Scientist: The target is an outer membrane lipoprotein BamD-like domain-containing protein from Sorangium cellulosum: MEARRQGQPRRAIERLDRLLGRYPDSPLAEIARVERLRAIGMLGDKDRTAAEARRYLKDYPRGFGHEEATSASRAGGARP

The starting antibody Fv, with its heavy (HC) and light (LC) chains each numbered sequentially, is: VH: DVQLQESGPGLVKPSQSLSLTCTVTGYSSTDLSLWNWIRQFPGNKLEWMGYIHSFGTTRYNPSLKSRISITRDTSKNQFFLQLNSVTTEDTATYYCAIVTFPNSYWGQGTLVTVSA VL: DIVLTQSPTIMSVSPGEKVTLTCSASSSVRTSRLYWYQQKPGSSPKVWIYSTSNLASGVPARFSGSGSGTSYSLTISSMEAEDAASYFCLQFTSSSSTFGGGTKLELK

In silico complex, binder last:
Amino acid sequence: MEARRQGQPRRAIERLDRLLGRYPDSPLAEIARVERLRAIGMLGDKDRTAAEARRYLKDYPRGFGHEEATSASRAGGARP
Amino acid sequence: DVQLQESGPGLVKPSQSLSLTCTVTGYSSTDLSLWNWIRQFPGNKLEWMGYIHSFGTTRYNPSLKSRISITRDTSKNQFFLQLNSVTTEDTATYYCAIVTFPNSYWGQGTLVTVSA
Amino acid sequence: DIVLTQSPTIMSVSPGEKVTLTCSASSSVRTSRLYWYQQKPGSSPKVWIYSTSNLASGVPARFSGSGSGTSYSLTISSMEAEDAASYFCLQFTSSSSTFGGGTKLELK
Repeated sequence: MEARRQGQPRRAIERLDRLLGRYPDSPLAEIARVERLRAIGMLGDKDRTAAEARRYLKDYPRGFGHEEATSASRAGGARP
Repeated sequence: DVQLQESGPGLVKPSQSLSLTCTVTGYSSTDLSLWNWIRQFPGNKLEWMGYIHSFGTTRYNPSLKSRISITRDTSKNQFFLQLNSVTTEDTATYYCAIVTFPNSYWGQGTLVTVSA
Repeated sequence: DIVLTQSPTIMSVSPGEKVTLTCSASSSVRTSRLYWYQQKPGSSPKVWIYSTSNLASGVPARFSGSGSGTSYSLTISSMEAEDAASYFCLQFTSSSSTFGGGTKLELK
């Protein structure tokens, strides 16, 4: 899983979006959402990352990415 | 072609730990997958035990609580089950399985008997 | 935990007859998360139907699946000898998976 996420977050998002679009409720969907959130975070847009994190928390309130998404959801709203 | 093979001791004493290895050939996906352990009891009831996903996060059946650990060694294309404090009720055929949706690949299963 | 109940435990059917296997859930299950597995003696289970109604690769067209909520079924329009096997339903959530107890389908 190394080279795909290293320096290529847009390609990672594209592949994850194809999986989620075709199989939005598969057994792989939650892990795909967490990986997508991480890839979006690599793009550096804190507002987009926070919005995606809040969507994850709404859809998976007890999900395995809860702590990471909570942190990311607050970073976008903390601007002076 | 994808093949999975379970290996480990076929007999374990009560109160000890059950340890199994799943060796995977023909699959080296860098895509998302779930690496599962499932067991089948005498009488054919199936129980999902847990998985480790392709990025290393685990999820376990709550009924197995803190007794279970699933780990993997990606360099050897292997993943492992450890079940602690076993009793005779843990006697079952143990399967490993990789889920890549909609496909799944299963091992042939290995019987583990828990007996004094 | 969601309990999946399959009855009868054993069903004997003549060649050419229509077969309906049922799976009842203790609470509502998403149709996208309800699967059926086939298992023959000496072999591991295989995904047979996924997401309630989609046939896995290589599954004959005489098989179909349907259902919603707490009630799901697998149907064989005309029983063939090769269809004799055990059939298990499975449901999953974001946190766990549960199998039904299975129905053994036998040829008369």

Colleague: All structures and binding effects discussed here are computed, and none is measured in a laboratory.

Scientist: What does HC S33E do? The serine only grazes target Leu28.

Colleague: Predicted affinity is about the same, so the parent sequence, our best so far, stays. Glutamate also just grazes Leu28. Elsewhere, HC Leu32 loses its packing and HC Arg59 its salt bridge, at no evident net cost.

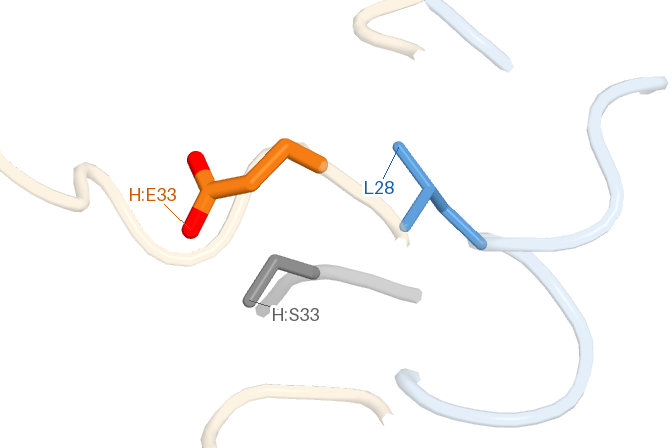
HC S33E is shown beside target Leu28, with the old side chain gray, the new one orange and the target blue. Each close-up shows one of several predicted models, with close polar atoms joined by dashes; the text follows the consensus of the predictions, so the two can differ.

Scientist: What about HC T30P/LC R33N? The threonine brushes target Met1, and the arginine forms a salt bridge with target Asp25.

Colleague: The variant ranks about level and is not kept. Proline rests against target Glu2, while asparagine loses the salt bridge. A new hydrogen bond from LC Tyr35 to target Tyr23 may help compensate.

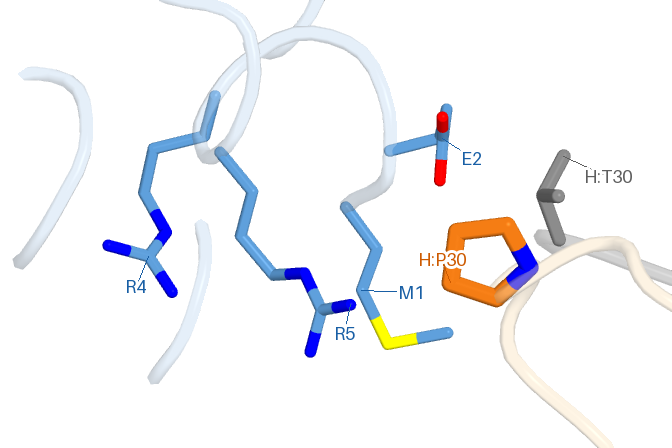
HC T30P is shown with target Met1, Glu2, Arg4 and Arg5.

Scientist: HC Arg59 pairs with target Glu30 and lies against target Phe64. How does HC R59Q fare?

Colleague: Predicted affinity increases, making this the parent sequence. Glutamine gives up the salt bridge and hardly reaches Phe64, but the antibody shifts: HC Thr30 gains a hydrogen bond to target Arg15, and LC Ser94 meets target Ile31. The benefit probably comes from this repositioning.

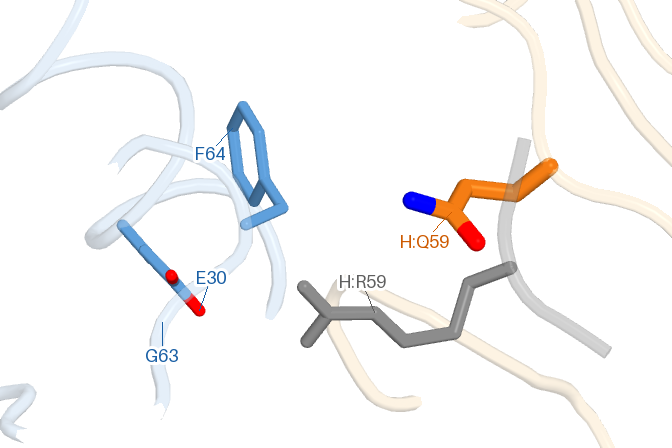
HC R59Q is shown with target Glu30, Gly63 and Phe64.

Scientist: And HC H53Y, where the histidine sits against target Ile31?

Colleague: It is predicted to bind worse, so histidine stays. Tyrosine still contacts Ile31, but the pose moves and both newly gained contacts disappear. The larger ring may push the antibody out of position.

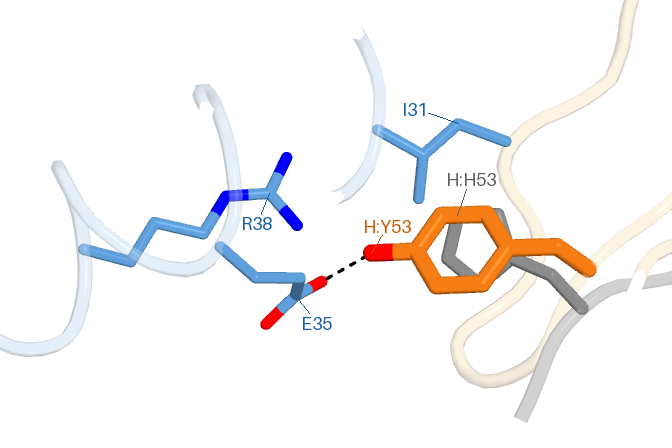
HC H53Y is shown with target Ile31, Glu35 and Arg38.

Scientist: What happens with LC T93S/S94G? Thr93 skims target Pro27. Ser94 has a backbone hydrogen bond with that proline, another hydrogen bond to target Glu30, and contact with target Ile31.

Colleague: The pair ranks higher, and both mutations enter the parent sequence. Ser93 has no lasting contact, and Gly94 only brushes target Ile31 and Phe64. The contacts do not explain the gain, and neither mutation can be credited alone.

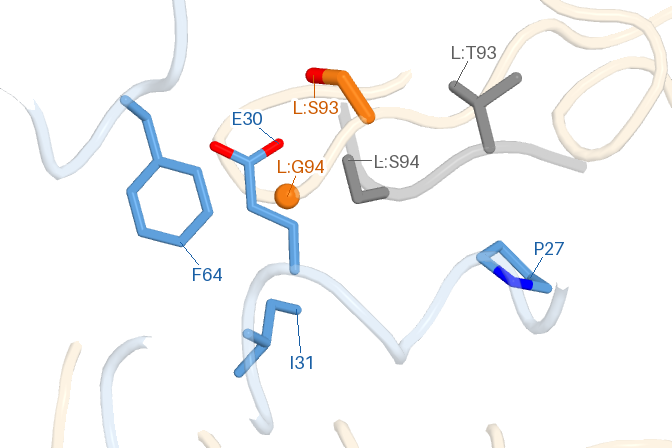
LC T93S/S94G is shown with target Pro27, Glu30, Ile31 and Phe64.

Scientist: What does LC G94F do in place of that glycine's light contacts?

Colleague: Predicted affinity decreases, and glycine remains. Phenylalanine presses against target Pro27, Glu30, Ile31 and Phe64, but LC Ser32 loses its packing with target Asp25, and LC Ser95 with Phe64. The ring seems to make its contacts at other residues' expense.

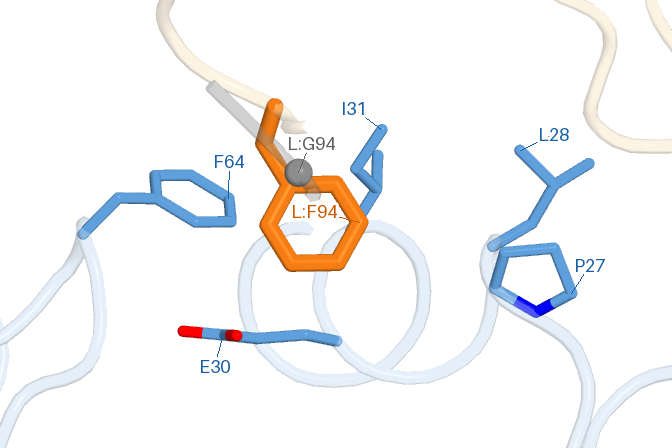
LC G94F is shown with target Pro27, Leu28, Glu30, Ile31 and Phe64.

Scientist: How about HC T30P/LC G94S? The threonine hydrogen-bonds to target Arg15, while the glycine makes little contact.

Colleague: This variant ranks lower and is set aside. Proline touches Arg15 but has no hydroxyl for the hydrogen bond. Serine bonds to target Glu30 again and meets target Phe64. Either the lost bond or the returning serine could be responsible.

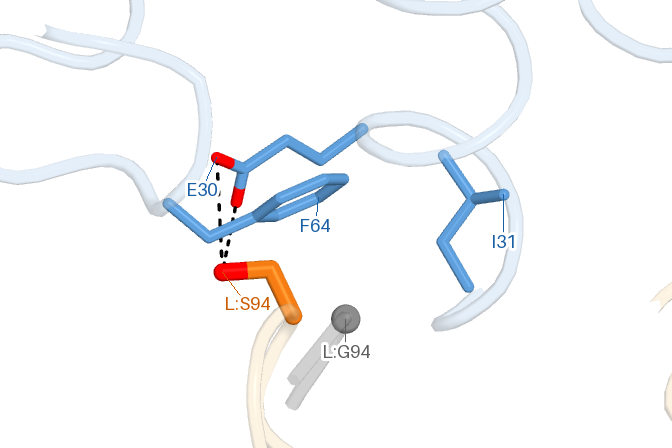
LC G94S is shown with target Glu30, Ile31 and Phe64.

Scientist: HC Asp31 lies just within reach of target Arg15 and Arg18. What comes of HC D31N?

Colleague: It is predicted to bind far worse, so aspartate stays. Asparagine holds no stable contact and the pose shifts, separating HC Leu32 from target Leu19 and breaking a hydrogen bond between HC His53 and target Glu35. Removing the negative charge near two arginines, with no contact to replace it, may loosen this loop's hold.

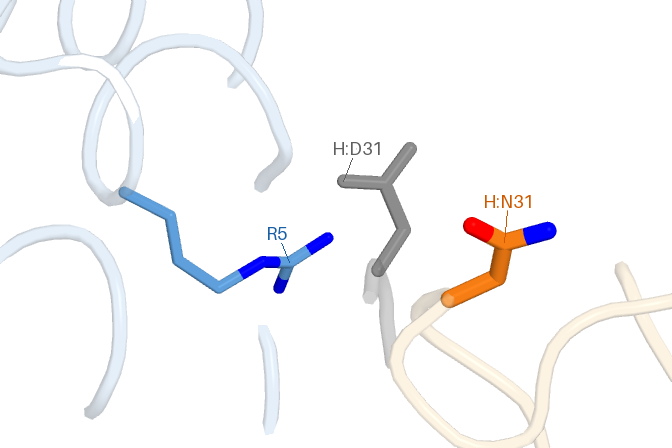
HC D31N is shown with target Arg5, with the old binder overlaid on the new pose.

Scientist: LC Arg33 now forms a salt bridge with target Glu30. What does LC R33Y give?

Colleague: An increase in predicted affinity, so tyrosine joins the parent sequence. It hydrogen-bonds to Glu30 and lies against target Pro27. Aromatic rings pack well with proline, so tyrosine likely adds a useful surface while preserving a polar contact.

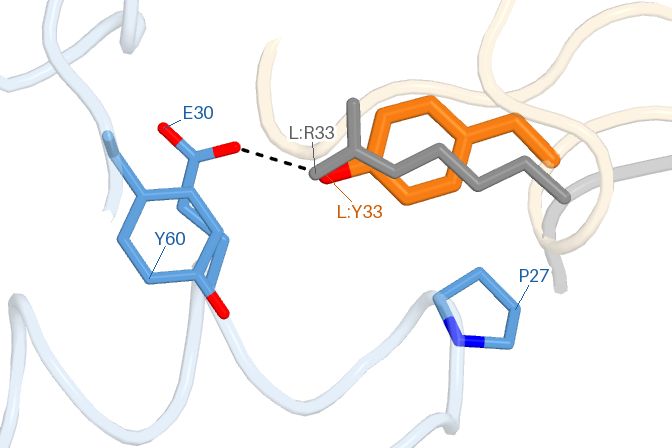
LC R33Y is shown with target Pro27, Glu30 and Tyr60.

Scientist: And HC Y51P? That tyrosine scarcely touches target Ile31.

Colleague: Predicted affinity decreases sharply, and the mutation is dropped. Proline makes no persistent contact, HC His53 loses target Glu35, and LC Phe92 loses target Leu28. Proline restricts the backbone and lacks an amide hydrogen, so it may distort the strand leading into the second HC binding loop.

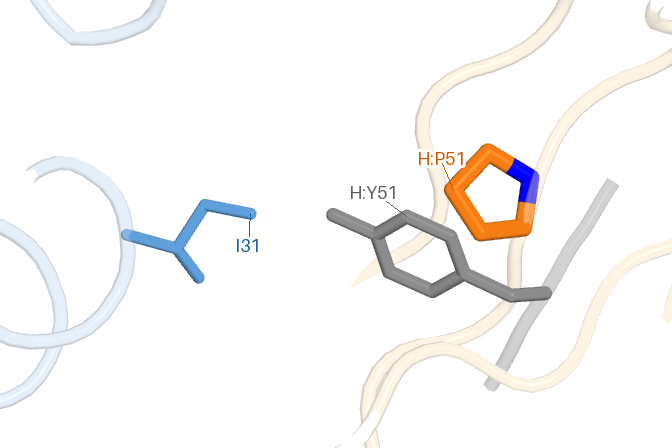
HC Y51P is shown with target Ile31.

Scientist: In the current parent sequence, HC Asp31 has a salt bridge to target Arg18. How does HC D31Y compare?

Colleague: It ranks about the same, and aspartate is retained. Tyrosine lies along target Arg18 and Leu19, and its backbone hydrogen-bonds to target Arg15. These contacts plausibly make up for the lost charge in a way asparagine cannot.

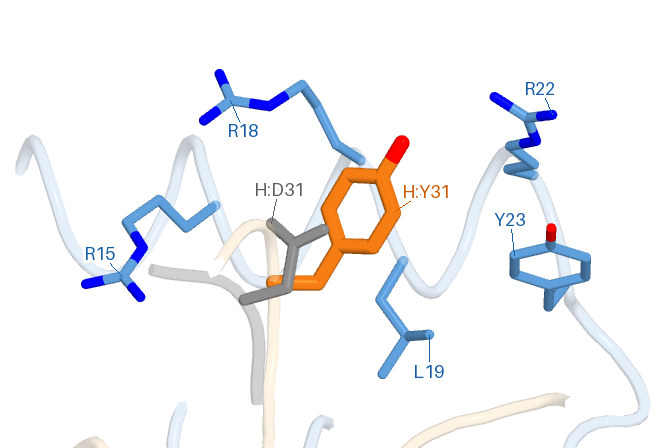
HC D31Y is shown with target Arg15, Arg18, Leu19, Arg22 and Tyr23.

Scientist: What about HC H53N? The histidine both packs against and hydrogen-bonds to target Glu35.

Colleague: This variant is predicted to bind better and becomes the parent sequence. Asparagine keeps the hydrogen bond without the packing. Elsewhere, HC Leu34 leaves target Leu28, and LC Arg30 loses a bond to the backbone of target Asp59. A compact polar group may fit more easily beside Glu35, though the contacts alone do not show why.

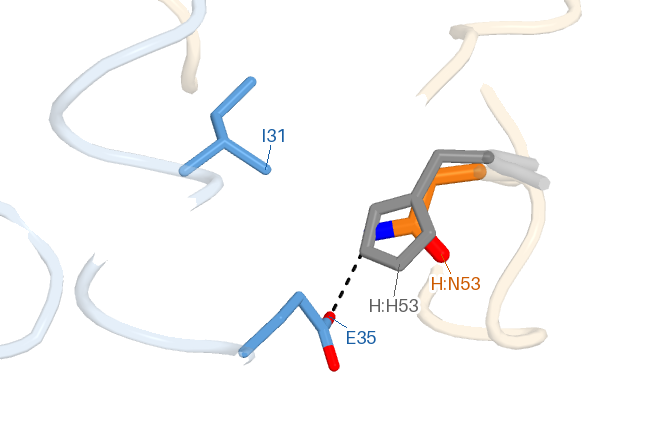
HC H53N is shown with target Ile31 and Glu35.

Scientist: HC Leu32 sits among target Leu16, Leu28, Ile31 and Ala32. What is the effect of HC L32G?

Colleague: The variant ranks far lower, so leucine stays. Glycine only skims target Leu19 and Leu28, while HC Phe55 loses target Ala12 and HC Phe101 loses target Pro27. Leucine probably anchors the antibody in a hydrophobic patch between helices, which glycine leaves unfilled.

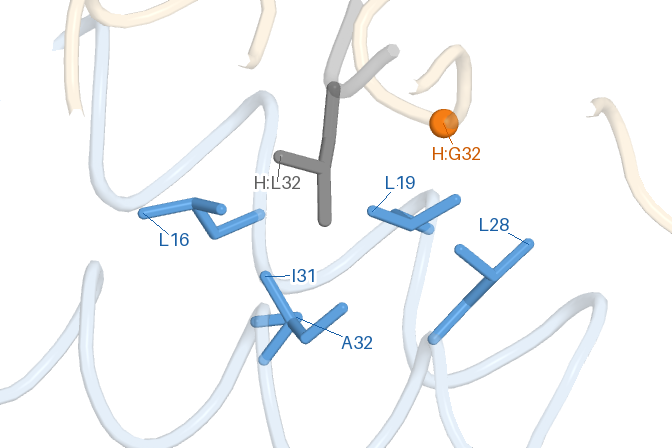
HC L32G is shown with target Leu16, Leu19, Leu28, Ile31 and Ala32.

Scientist: And HC N53K, replacing the asparagine that bonds to target Glu35?

Colleague: Predicted affinity decreases greatly, and asparagine is kept. Lysine forms a salt bridge with Glu35 and contacts target Ile31, but brings its positive charge close to target Arg38. Hydrogen bonds from HC Thr57 to Glu35 and from LC Ser32 to target Asp25 also vanish. Repulsion and crowding likely outweigh the new charge pair.

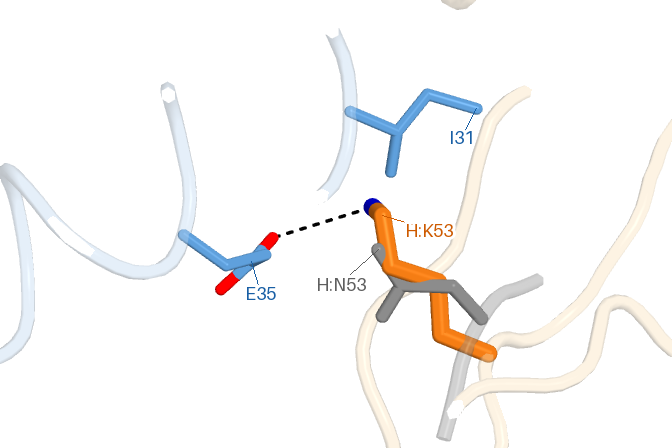
HC N53K is shown with target Ile31 and Glu35.

Scientist: LC Gly94 now grazes target Pro27 and Ile31. What does LC G94A do?

Colleague: Predicted binding is essentially unchanged, so glycine remains. Alanine contacts target Glu30, Ile31 and Phe64. There appears to be room for a methyl group, but little to gain from it.

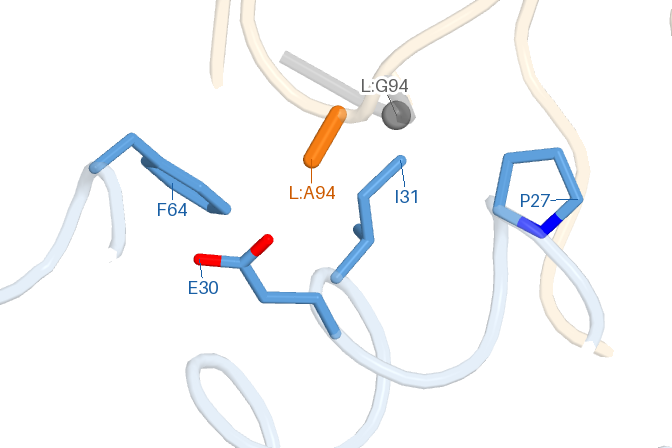
LC G94A is shown with target Pro27, Glu30, Ile31 and Phe64.

Scientist: How does HC F101G/LC G94D fare? The phenylalanine covers target Tyr23, Ser26 and Pro27, and the glycine has those same faint contacts.

Colleague: It is predicted to bind worse, and neither mutation is kept. HC Gly101 makes a backbone hydrogen bond to Ser26, LC Asp94 hardly reaches target Phe64, and several other LC contacts disappear. Losing the ring may hurt, as may placing an acid near target Glu30, but this variant cannot separate the two.

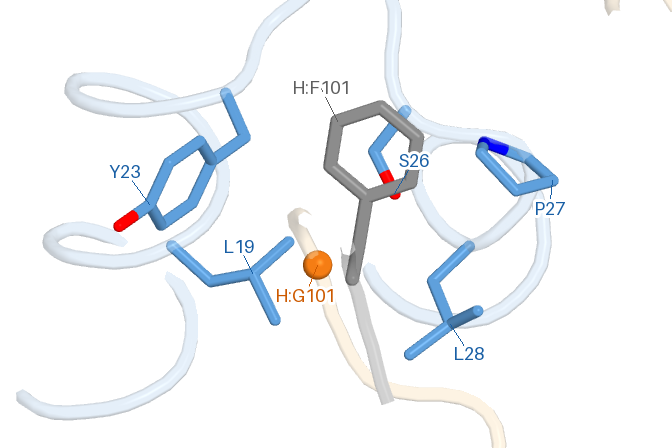
HC F101G is shown with target Leu19, Tyr23, Ser26, Pro27 and Leu28.

Scientist: Which design is best overall?

Colleague: The one carrying HC H53N/R59Q and LC R33Y/T93S/S94G. It ranks far higher than the start, and its interface is predicted with confidence. Its sequence is: VH: DVQLQESGPGLVKPSQSLSLTCTVTGYSSTDLSLWNWIRQFPGNKLEWMGYINSFGTTQYNPSLKSRISITRDTSKNQFFLQLNSVTTEDTATYYCAIVTFPNSYWGQGTLVTVSA VL: DIVLTQSPTIMSVSPGEKVTLTCSASSSVRTSYLYWYQQKPGSSPKVWIYSTSNLASGVPARFSGSGSGTSYSLTISSMEAEDAASYFCLQFSGSSSTFGGGTKLELK

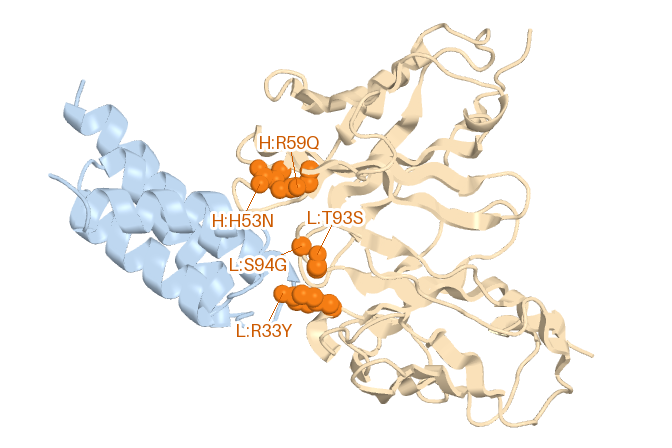
The final complex is shown with the target pale blue, the binder pale orange and the side chains that differ from the start as orange spheres.

Scientist: So what does this target want from a binder?

Colleague: The predictions favor a hydrophobic center. HC Leu32 fills the patch around target Leu16, Leu28, Ile31 and Ala32, flanked by HC Leu34 and Phe55. Aromatic side chains surround target Pro27, supplied by HC Phe101 and by LC Tyr33, Tyr35 and Phe92.

Around that center, they favor small, neutral hydrogen-bonding groups: HC Asn53 and Thr57 at target Glu35, HC Thr30 at target Arg15, and LC Ser32 at the backbone of target Asp25. Glycine or alanine suits LC position 94. HC position 31 accepts aspartate or tyrosine, both of which engage target Arg18.

They disfavor removing the HC Leu32 side chain, asparagine at HC 31, proline at HC 51, tyrosine or lysine at HC 53, and phenylalanine at LC 94. A salt bridge alone is no reason to keep a residue, since glutamine at HC 59 and tyrosine at LC 33 both rank above the charge-paired arginines they replace.